Researcher: The target is a DsrE family protein from Leifsonia, with this sequence: MNDVPGATSSSGVVVHLNDSDPAKHAAVLRNVSNLIDALEPETKIELVVHGPAISLLLPGSPHSETVRALQHRGLAVDACQNTLRGEHILPDRLIPDTVVVPSGIAHLVIRQREGWAYLHP

The starting design is a 67-residue minibinder: SEEAERRFERFPFYARFMLRQARRARAGGDEAKARKIARDMIEQLRRSFPDGEETKELRREFEALLQ

Predicted complex (target, then binder):
């Protein structure tokens, strides 16, 4: 953590998820929970979901309640618009409070250029 | 509970997406991924949802991927 007076950088963690496996989802969500516990409360954490991982955010997903709980603890969840378009999924079908980004891959690059830590667990 | 009922009502949408993913994996030559999805979904259907016509149809479709 760096609270140097005059510093304006905002850093966070961007977590990359691109797999449909529910066991992988459970592990990554546990990693997110651990990050929230270990890092400073103002730390921004984003879970970027693209490709087959979009299943995490679909109605009926086995982990949807866990995602919701993490969102209430400050997790931002980003869904790839290109994935939604390719799968013909309307954004309003996703769990609530999901942020739609134009491209999941591009968003990962943008956050890293802004100084965010990148995790692909 | 109300959350369990909502998950039950929404599960077919999720299951059909997963069925597409399993079929894509098989078509692309990744039999291991196709079979893993199918086994996981069959277990989820057995464990969490009562038998009904849609549930039986979904189970049969996933079972076909294991043959």
């Amino acid at each position: 953590m760096n609270d140097v007076p005059g510093a304006t950088s905002s850093s966070g963690v961007v977590v990359h998820l691109n797999d449909s496996d529910p066991a992988k989802h459970a592990a990554v969500l546990r990693n997110v929970s651990n990050l929230i516990d270990a890092l400073e409360p103002e730390t921004k954490i984003e879970l970027v979901v693209h490709g087959p991982a979009i299943s995490l955010l679909l109605p009926g997903s086995p982990h949807s309640e866990t995602v919701r709980a993490l969102q209430h603890r400050g997790l931002a969840v980003d869904a790839c618009q290109n994935t939604l378009r390719g799968e013909h999924i309307l954004p309003d079908r996703l769990i609530p409070d999901t942020v739609v980004v134009p491209s999941g891959i591009a968003h990962l690059v943008i956050r890293q250029r802004e100084g965010w830590a990148y995790l692909h667990p | 509970s109300e959350e369990a009922e909502r998950r039950f009502e929404r599960f077919p949408f999720y299951a059909r997406f997963m069925l597409r993913q399993a079929r894509r994996a098989r078509a692309g030559g990744d039999e291991a991924k196709a079979r893993k999805i199918a086994r996981d979904m069959i277990e989820q259907l057995r464990r969490s949802f009562p038998d009904g016509e849609e549930t039986k149809e979904l189970r049969r479709e996933f079972e076909a991927l294991l043959q």

Where do they meet?

Modeller: Binder helix 1 lays F13, Y14 and F17 across a largely nonpolar patch that includes target I54, L58, P62 and I89. At its edges, binder R20 and R24 form salt bridges with target E87, and K36 on binder helix 2 pairs with target D21. All structures and outcomes here are computed, with no binding measurements behind them.

Researcher: Is M18W with Q44D a predicted gain in affinity?

Modeller: No, predicted affinity drops, so the starting design remains the current lead. On helix 1, tryptophan rests against target S20 and S55, which methionine only grazed, and binder Q21 gains a hydrogen bond to target E87. On helix 2, D44 loses glutamine's contact with target P62, while K36 loses its bridge to target D21 and D40 no longer sits near that like charge. The bulky ring may shift the fit, but either mutation could be responsible.

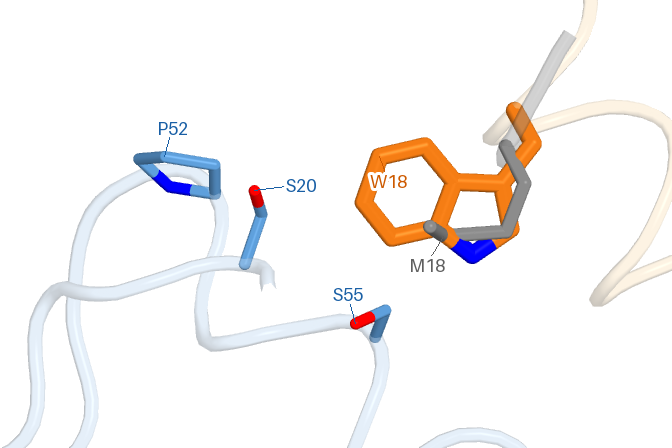
M18W beside target S20, P52 and S55, with the old side chain gray, the new one orange and target residues blue. Here and below, any dashes link polar atoms that lie close in one sampled model; the text goes by what most predictions agree on, which may be fewer bonds.

Researcher: What do R10D and A34M do to modelled affinity?

Modeller: They raise it, and this mutant becomes the current lead. Position 10 on helix 1 lies against target P59 before and after, while position 34 on helix 2 has no lasting contact. The contacts don't explain the gain, though an acid may suit nearby target R93 better than arginine does.

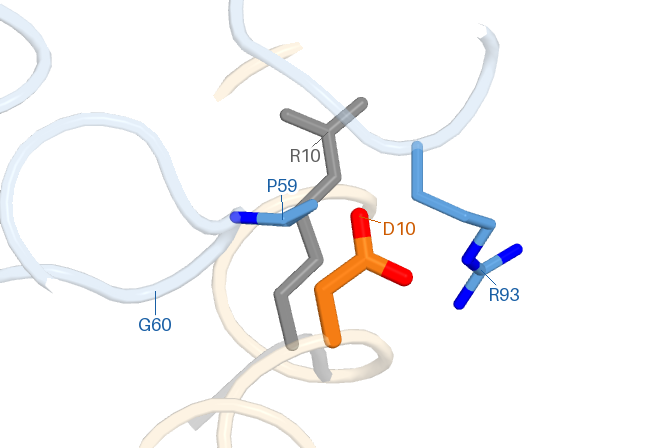
R10D with target P59, G60 and R93.

Researcher: Do S1N and F13A do anything to predicted binding?

Modeller: Yes, they are expected to weaken it, so both are dropped. Binder residue 1 stays off the target either way. F13 leans on target R93, whereas alanine only brushes R93 and L58, probably because a methyl group is too short to engage that surface.

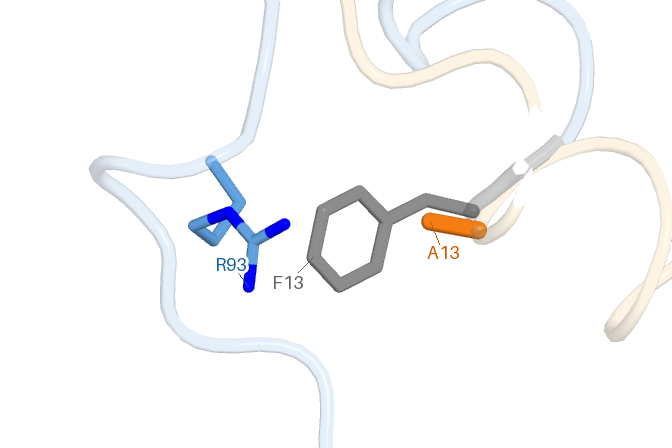
F13A with target R93.

Researcher: Sort F17D with R24H by prediction: stronger binder, weaker binder or no change.

Modeller: A far weaker binder in the prediction, with no reliable placement on the target. In the current lead, F17 nestles among target P52, I54, S55, L58, E87 and I89, and R24 pairs with E87. Burying aspartate there is likely costly, and the shorter, mostly neutral histidine is a poor substitute in a salt bridge. Neither is kept.

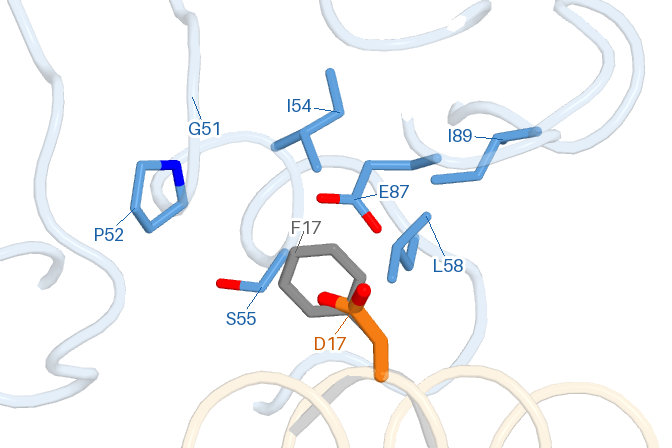
F17D laid onto the earlier design's pose, among target G51, P52, I54, S55, L58, E87 and I89.

Researcher: Does R7V with F17E improve computed affinity?

Modeller: No, computed affinity falls sharply and no trustworthy pose emerges, so the current lead stands. Valine cannot make the side-chain hydrogen bond that R7 on helix 1 gives target S64. Glutamate is longer than aspartate but still brings charge to the nonpolar patch beside target E87. Losing F17 is the likely common cause, although neither mutant isolates it.

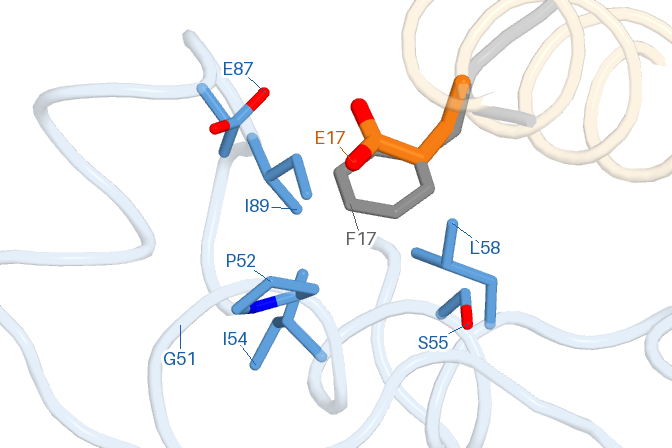
F17E among target G51, P52, I54, S55, L58, E87 and I89.

Researcher: What happens to predicted affinity with G28R and L45T?

Modeller: It rises, and both join the current lead. Neither position 28 on helix 1 nor position 45 on helix 2 holds a target contact, before or after. Elsewhere, binder K33 gains a salt bridge to target D19, so the pair may act indirectly by adjusting how helix 2 sits.

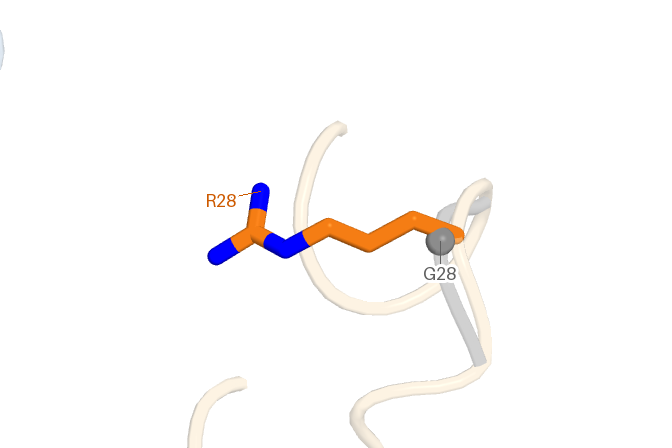
G28R, with no target residue close enough to draw.

Researcher: Do E3T and Q21A affect modelled binding at all?

Modeller: Yes, they weaken it in the model and are set aside. Both are on helix 1, where position 3 has no persistent contact either way. Q21 lightly touches target P52 and E87, and alanine doesn't. Binder F17 also loses target P52 and binder M18 loses target S20, so glutamine may help seat its neighbours.

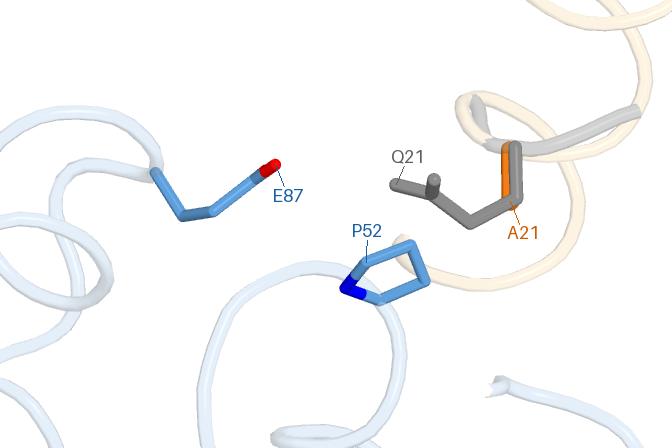
Q21A with target P52 and E87.

Researcher: Is the F13Y, K33Q mutant predicted to be stronger, weaker or unchanged?

Modeller: Weaker, so the current lead stays. Tyrosine keeps the contacts F13 now has with target L58 and R93, but trades I89 for P59. Neutral Q33 gives up the bridge to target D19 and merely skims S20. The lost charge pair is a plausible cause, though the altered ring contacts may contribute.

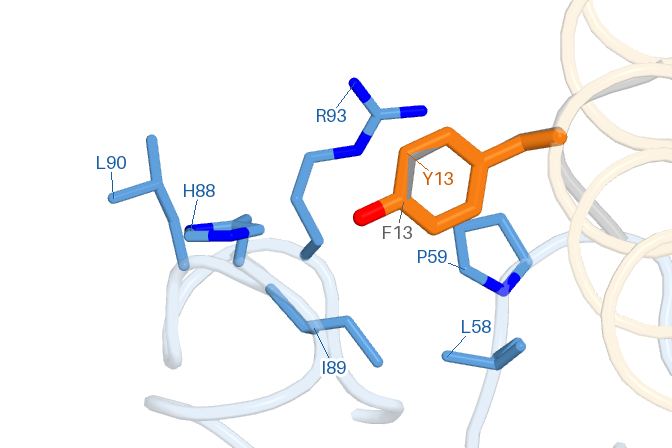
F13Y with target L58, P59, H88, I89, L90 and R93.

Researcher: Are Q44A and S48N expected to gain affinity?

Modeller: Yes, predicted affinity improves, and both carry forward. Alanine removes Q44's glancing contact with target P22 and P62, while binder loop position 48 stays clear of the target. No new contact explains the gain. Alanine's preference for helices might steady helix 2, but its effect can't be separated from that of S48N.

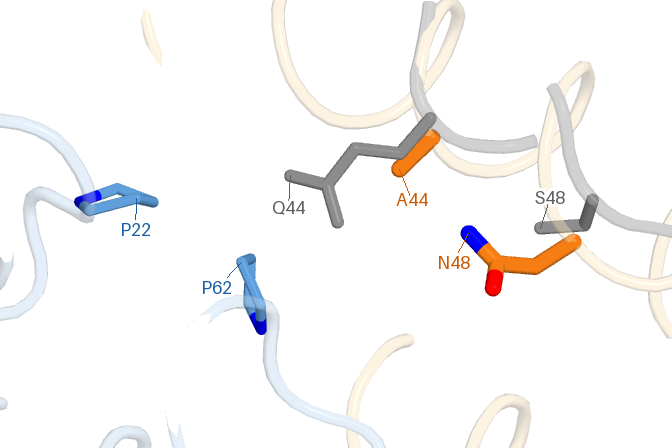
Q44A and S48N with target P22 and P62.

Researcher: What do R20N and K33H do to computed affinity?

Modeller: They lower it, and neither is retained. Asparagine loses R20's salt bridge to target E87, and histidine exchanges K33's bridge to target D19 for a hydrogen bond to S20. Binder F13, F17 and M18 also lose target I89, P52 and S20, respectively. The charge pairs may therefore help hold the central packing in place.

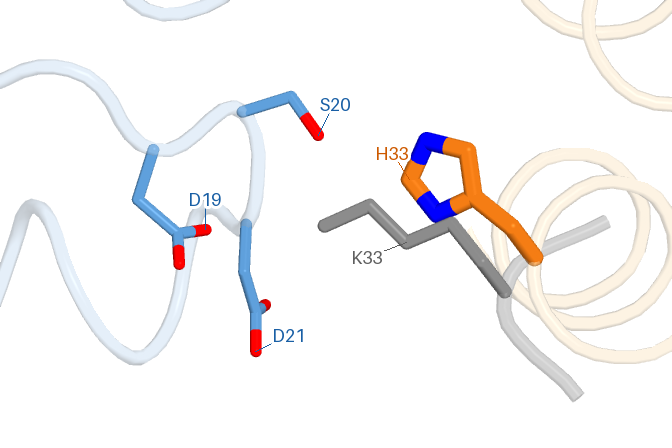
K33H with target D19, S20 and D21.

Researcher: Do E2D and E31L change predicted binding?

Modeller: Not really, the prediction is about the same, and the current lead is unchanged. Position 2 on helix 1 and position 31 on helix 2 make no sustained target contact in either form, which fits a neutral result.

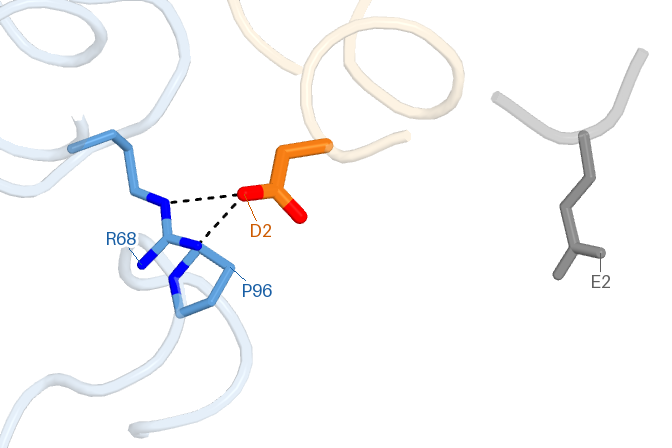
E2D with target R68 and P96, the old binder laid onto the new pose.

Researcher: Where does the prediction put D10H with K33Y: stronger, weaker or no change?

Modeller: Much weaker in predicted binding, so both are discarded. Histidine lies against target P59 as aspartate did, but lacks its negative charge. Tyrosine replaces the bridge to target D19 with a hydrogen bond to target S20, which binder M18 stops touching. Again that hydrogen bond seems a poor exchange, and removing the acid at position 10 may add to the cost.

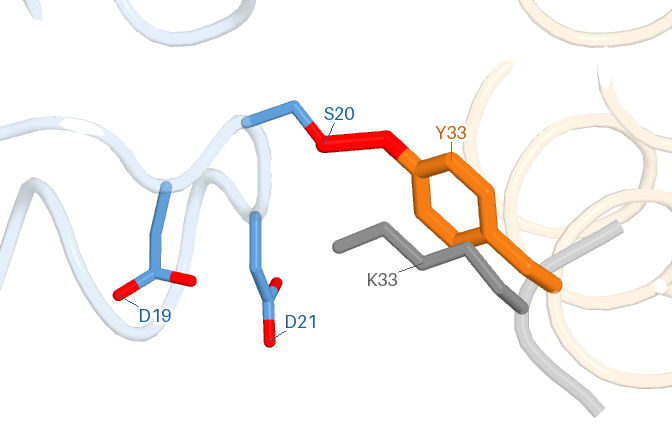
K33Y with target D19, S20 and D21.

Researcher: Is R7E with P12V a gain in modelled affinity?

Modeller: Yes, modelled affinity improves, making this mutant the current lead. By now R7 has no stable target contact, and neither do E7, P12 or V12, so contacts offer no explanation. Replacing proline could regularize helix 1, or the charge reversal could ease repulsion among the binder's many arginines.

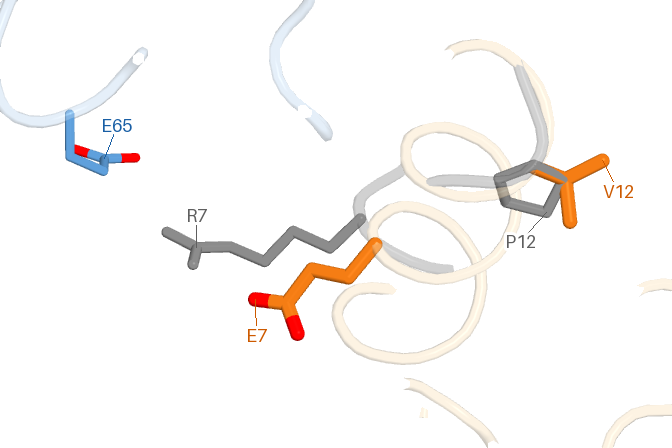
R7E and P12V with target E65.

Researcher: How does predicted affinity respond to F11Y and F17Y?

Modeller: It falls, so both phenylalanines stay. Position 11 on helix 1 just reaches target G60 with either ring. Y17 keeps most of F17's contacts but loses target P52, and binder M18 comes away from target S20. The added hydroxyl may fit this snug patch poorly, though F11Y could share the blame.

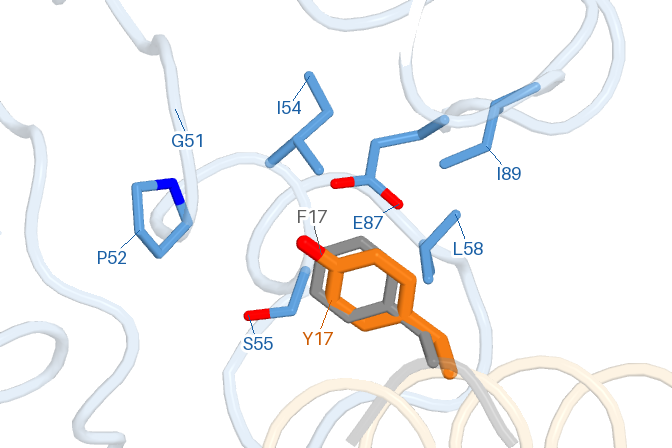
F17Y among target G51, P52, I54, S55, L58, E87 and I89.

Researcher: Do F13E and Q21I make any difference to computed binding?

Modeller: Nothing meaningful, and they aren't carried forward. Glutamate swaps F13's packing against target L58, I89 and R93 for a salt bridge with R93. Isoleucine grazes target S20 and P52 instead of P52 and E87, while binder F17 loses P52 and M18 loses S20. The new charge pair may offset the lost packing, which alanine at position 13 could not do.

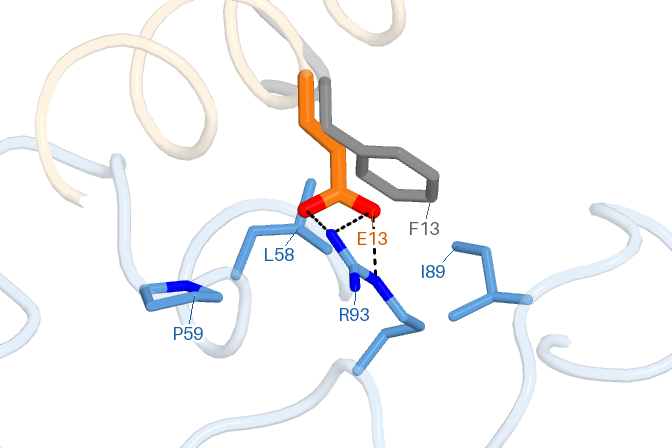
F13E with target L58, P59, I89 and R93.

Researcher: Sort Y14T with K36V: predicted stronger, weaker or no change?

Modeller: Far weaker by prediction, without a dependable bound pose, so the current lead holds. Y14 spreads over target S55, L58, G60, S61 and P62, a surface threonine is probably too small to cover. Valine cannot replace K36's salt bridge to target D21. Either loss, or both, could account for the drop.

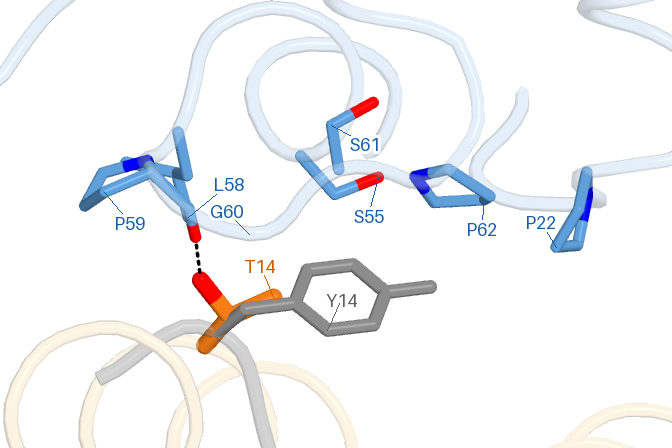
Y14T with target P22, S55, L58, P59, G60, S61 and P62.

Researcher: Which design comes out best overall?

Modeller: The one carrying R7E, R10D, P12V, G28R, A34M, Q44A, L45T and S48N. It is predicted to bind far better than the start, with a confidently modelled interface: SEEAEREFEDFVFYARFMLRQARRARARGDEAKMRKIARDMIEATRRNFPDGEETKELRREFEALLQ

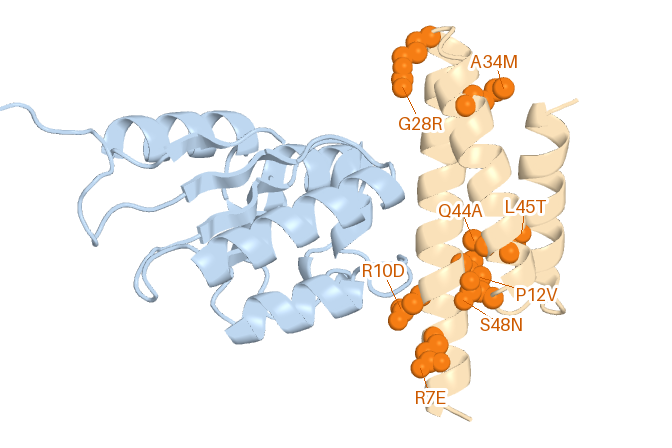
The final complex, with the target pale blue, the binder pale orange and side chains that differ from the start as orange spheres.

Researcher: What does this target want from a binder?

Modeller: The predictions favor an aromatic centre on helix 1, with phenylalanine at 17 against target P52, I54, L58 and I89, and tyrosine at 14 along the target loop from L58 to P62. Position 13 appears to need a side chain that engages target R93, through ring packing or perhaps an opposite charge. Alongside, binder D10 rests on target P59 and M18 on target S20.

Around that centre, they favor long, positive side chains facing the target's acids: R20 and R24 for E87, K33 for D19, and K36 for D21. They disfavor acids or tyrosine at 17, small residues at 13, 14 or 21, and loss of those salt bridges. The predicted gains come from peripheral or noncontacting positions, with the centre left intact. Since every mutant carries paired mutations, each single-position preference remains an inference.